How does a binder cover a patch of oily side chains on a set of helices while also accommodating the positive charges and small polar groups around it? That is the problem posed by this site on an anti-sigma factor antagonist from Chloroflexota.

The target: MEITITTTGVIDQIIITGSIDALTAPQLINTINAHIHDGHPNVIADFSKVEFMSSAGLRAILASVKEARANGGDFRLAAPQPNVEKVLKMSGFHNIVKVFTNVDDALASFESQNNG

The starting nanobody: QVQLVESGGGLVQAGDSLRLSCAASGRLSNILLMAWFRQAPGKEREFVAAIEWSDGGTYYADSVRGRFTISKDNAKNTVNLRMNSLKSEDTAIYYCAAIDVSDDSYTGGVEVYKYWGQGTQVTVSS

Nothing here is measured; every structure and effect on binding is a model's prediction. Numbering runs sequentially along each chain, not by an antibody scheme. Changes are always in the binder, and each mutant is compared with the parent sequence, the best design so far.

What does Y59→K + Y106→H + T107→P do? Predicted affinity is far lower. In CDR2, Y59 lies against target L62 and I96; lysine leaves L62 and sits near target R69, where repulsion is plausible. In CDR3, H106 gives up target F52, and the binder shifts.

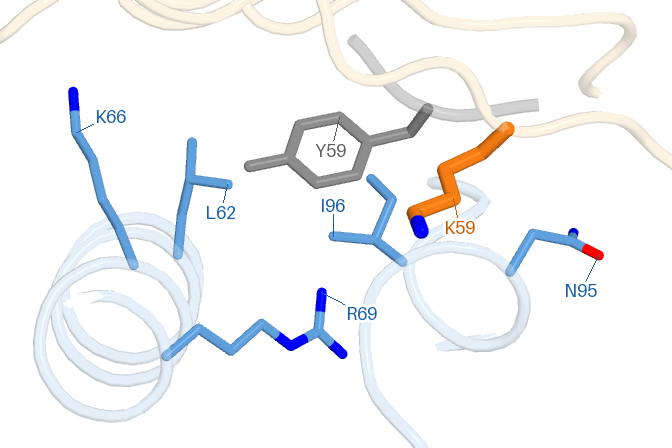
Y59→K, with the old side chain gray, the new one orange, and target residues including L62, R69 and I96 blue. The close-ups each come from a single predicted structure, whose polar contacts are dashed; a bond that most other predictions lack is treated as absent in the text.

How about L33→Y + I99→V + S105→Q? This is predicted to weaken binding greatly. L33 in CDR1 rests on target F93, whereas the two CDR3 residues only graze the target. Suspicion falls on the tyrosine, but the mutant cannot be placed reliably.

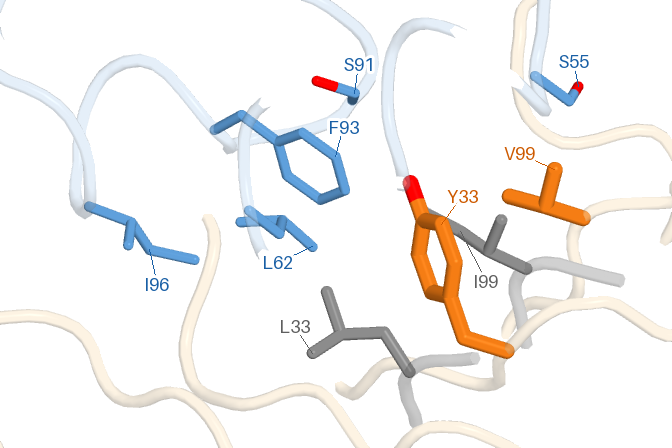
L33→Y and I99→V beside target L62, S91 and F93.

What follows from I99→S + D103→F, both in CDR3? The mutant ranks lower. Position 103 trades a backbone hydrogen bond to target S55 for packing against target A22, and position 99 loses a faint touch on target F93. Either loss could matter.

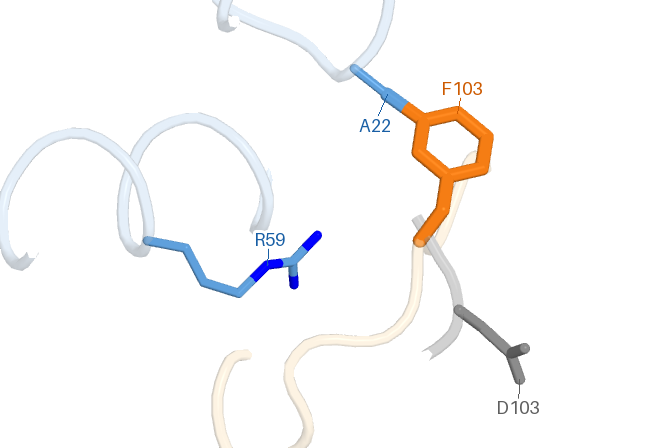
D103→F near target A22 and R59, with the old binder overlaid on the new pose.

And L32→N + E52→W + D104→Y? Predicted affinity is about the same. N32 loses most of leucine's contact, W52 keeps the packing but not the salt bridge to target K66, and Y104 abandons hydrogen bonds to target A22 and S54. The binder resettles, and new hydrogen bonds to target K66 and S55 may compensate.

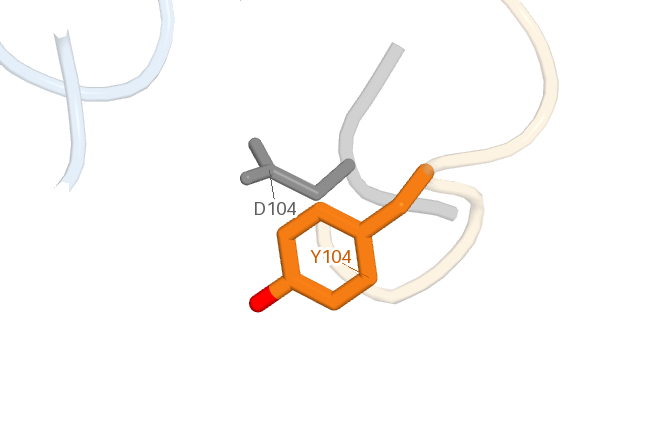
D104→Y, with the old binder overlaid on the new pose.

Where does Y59→G + G108→D land? It ranks lower. Glycine removes the ring that covered target L62 and I96, a likely cost, while D108 finds no lasting partner and the binder moves.

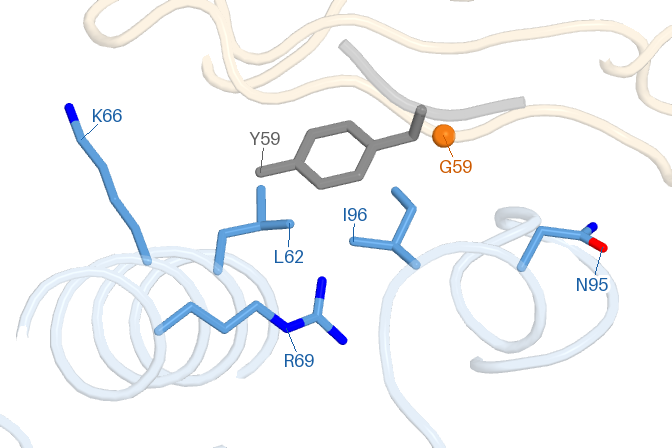
Y59→G facing target L62, N95 and I96.

What happens with L33→F + V101→I? Predicted affinity decreases sharply. F33 reaches target L62 and I96 as well as F93, but I101 leaves target S55, and binder V112 comes off target S91. Perhaps the larger ring props the interface apart.

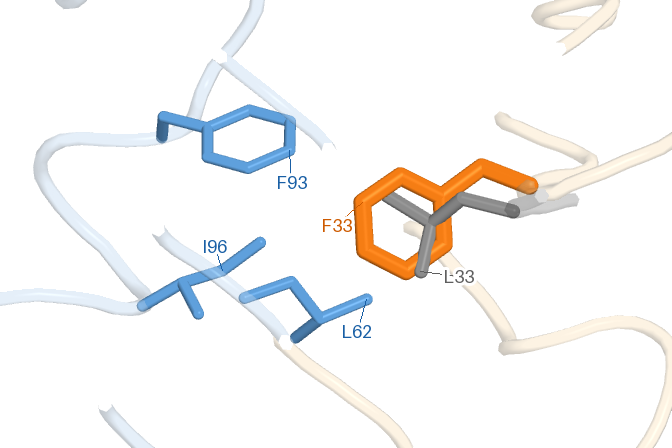
L33→F among target L62, F93 and I96.

How does L32→I + L33→Y + E52→W fare? It is predicted to be very harmful. The original residues cover target R59, L62, K66 and F93, and no trustworthy arrangement emerges for their replacements. W52 has appeared without net harm, so the CDR1 changes are likelier causes.

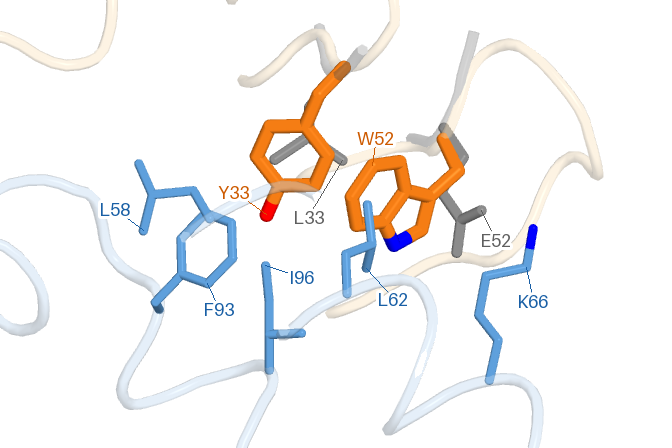
L33→Y and E52→W, overlaid on the earlier pose near target L62, K66 and F93.

What of D100→L + Y106→W? The pair is predicted to be harmless, with no gain. Leucine skims target S55 just as aspartate does. Tryptophan makes less contact with target F52 than tyrosine, which suggests that this contact contributes little.

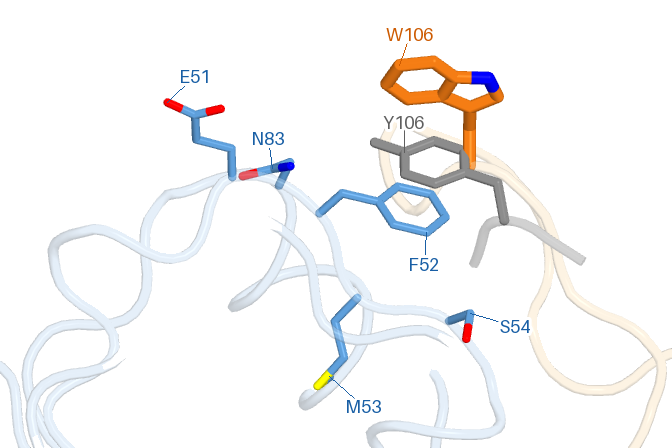
Y106→W near target F52, M53 and S54.

What of M34→V + D100→L? Predicted affinity increases, and this becomes the parent sequence. Position 34 in CDR1 makes no stable contact before or after, and position 100 still only skims target S55. The effect may be indirect, through loop shape: binder Y106 now lies against target S55 and V87, and binder T107 against target F52.

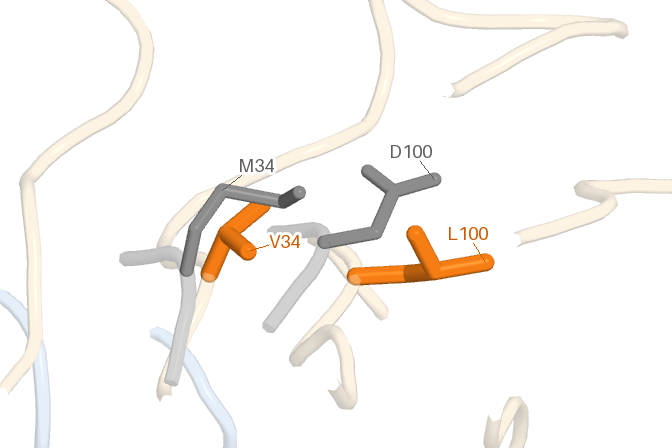
M34→V and D100→L within the binder.

Which way does L33→I + Y59→D go? It ranks far lower, and its placement is too uncertain to interpret. Isoleucine alters the shape offered to target F93, and aspartate puts a charge where a ring covered target L62 and I96; either could be responsible.

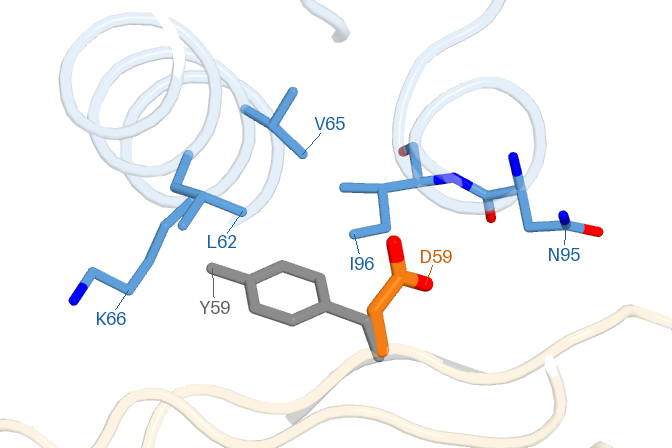
Y59→D, overlaid on the earlier pose near target L62, K66 and I96.

What comes of L33→N + Y59→F + S102→P? Predicted affinity is much lower. F59 spreads onto target V65 and K66, but polar N33 nearly loses target F93. Proline, which has no backbone NH, drops the hydrogen bond to target S55. The binder shifts, and these losses seem to outweigh the added packing.

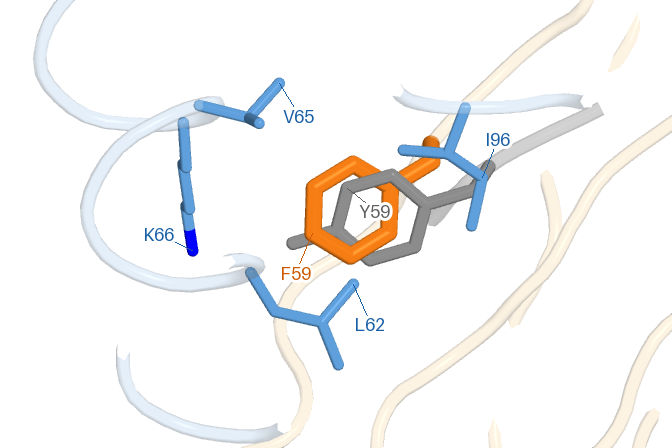
Y59→F against target L62, V65, K66 and I96.

And D55→N + D104→E? The ranking is essentially unchanged. Target K66 loses its salt bridges to both binder D55 and E52, while position 104 stays at the fringe. Those charge pairs may be worth little, as is common where water competes for them.

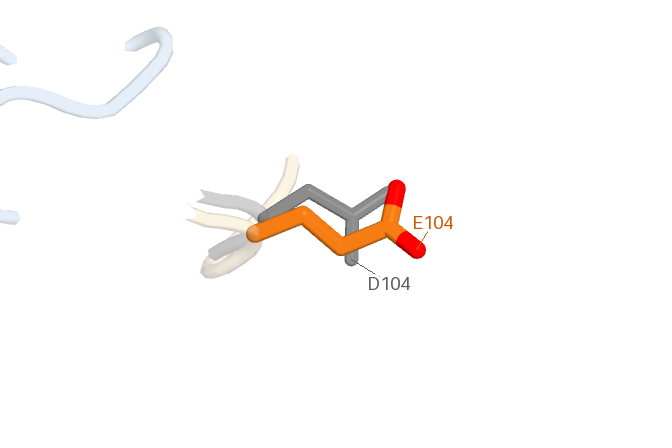
D104→E in the binder.

What does Y106→E + T107→S do? It is predicted to weaken binding. In the parent sequence, Y106 lies across target S54, S55, L58 and V87 and shares a backbone hydrogen bond with target M53, while T107 meets target F52. Neither replacement holds on, and little is gained elsewhere, which probably explains the decline.

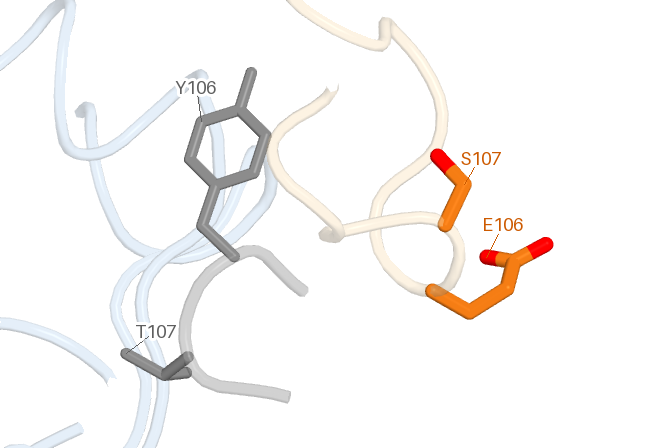
Y106→E and T107→S, with the old binder overlaid on the new pose.

How about Y59→F + V101→I? This is predicted to strengthen binding, and both changes enter the parent sequence. Without the hydroxyl, the ring keeps target L62 and I96 and adds K66, whose long carbon stem suits such packing. I101 settles against target R59, which valine only brushed. Credit cannot be divided, but each change appeared earlier in a poor mutant altered at position 33, further implicating that position.

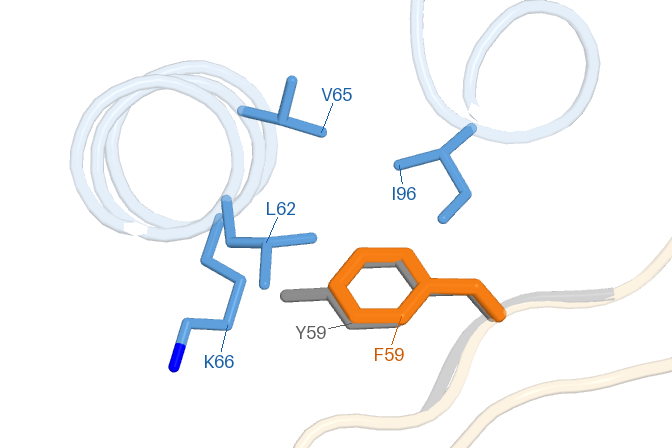
Y59→F beside target L62, V65, K66 and I96.

Where does L32→W + E52→D land? Predicted affinity decreases. Tryptophan extends from target R59 to L58, L62 and F93, while the shorter aspartate keeps the salt bridge to target K66 but loses glutamate's packing. CDR3 also loses backbone hydrogen bonds to target M53 and S55, so bulk in one loop may come at another's expense.

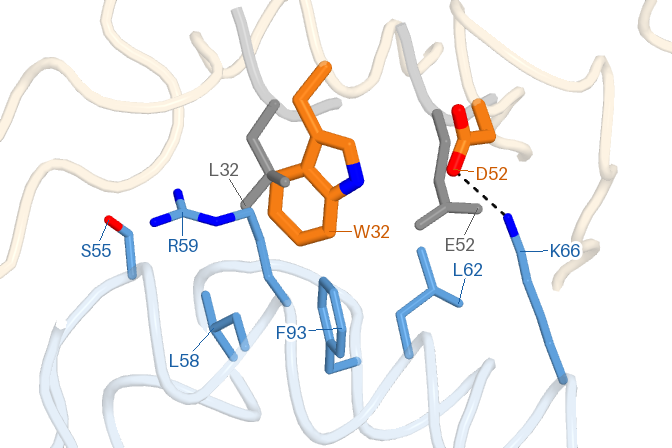
L32→W and E52→D near target R59, L62, K66 and F93.

What happens with L32→F + Y113→K? Predicted affinity hardly moves. F32 adds target L62 and F93, whereas K113 forfeits tyrosine's packing and hydrogen bond at target S91. The binder repositions, and gains and losses apparently cancel.

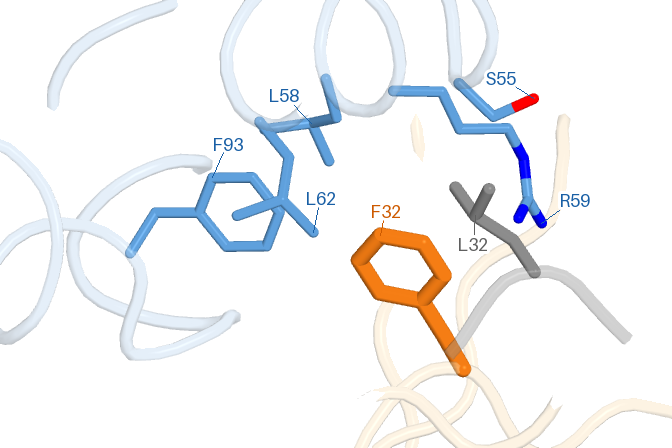
L32→F among target R59, L62 and F93.

How does D55→K + I101→V + Y106→K fare? Predicted affinity is higher, and the mutant becomes the parent sequence. K55 loses the salt bridge to target K66, K106 gives up tyrosine's contacts, and the restored V101 moves from target R59 to S55 and L58. As the binder shifts, its L32 gains target L62 and F93, and its L33 also gains L62. Better seating of these leucines may explain the result, though no single change can claim it.

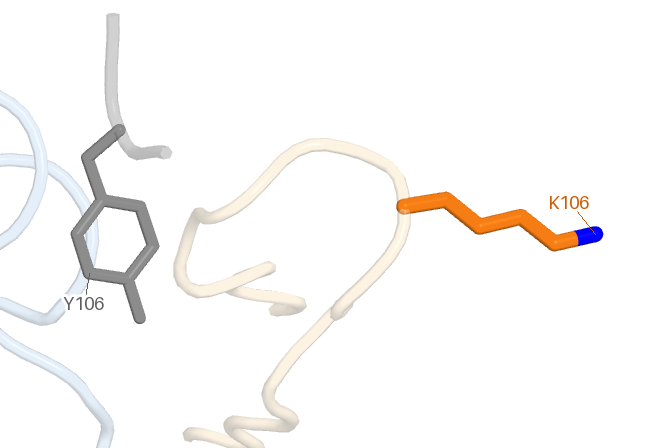
Y106→K, with the old binder overlaid on the new pose.

That mutant is the best overall. It carries M34→V + D55→K + Y59→F + D100→L + Y106→K, ranks far higher than the starting nanobody, and has a confidently predicted interface.

Its sequence: QVQLVESGGGLVQAGDSLRLSCAASGRLSNILLVAWFRQAPGKEREFVAAIEWSKGGTFYADSVRGRFTISKDNAKNTVNLRMNSLKSEDTAIYYCAAILVSDDSKTGGVEVYKYWGQGTQVTVSS

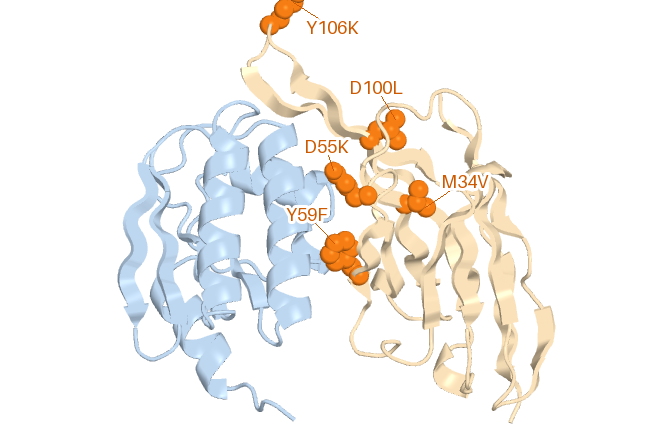
The final complex, with the target pale blue, the binder pale orange, and side chains that differ from the start as orange spheres.

So what does this target want? The predictions favor well-fitted hydrophobic cover for target L62, F93 and I96, supplied by leucines at binder positions 32 and 33 and an aromatic ring at 59, phenylalanine in the best design. Beside them, binder E52 both packs and pairs with target K66, although its charge appears dispensable, and framework F47 meets target N95.

In CDR3, they favor modest aliphatic side chains: I99 and V112 around target S91, V101 against target S55 and L58, and V110 against target S54 and V87. Polar groups complete the edge, with binder D103 hydrogen bonding to target S55 and binder K114 to the backbone of target M90.

The predictions argue most strongly against replacing binder L33: every mutant that does so ranks far lower, though each carries other changes too. They also disfavor glycine or a charge at binder position 59, and give no support to adding bulk at 32 merely to touch more of the target.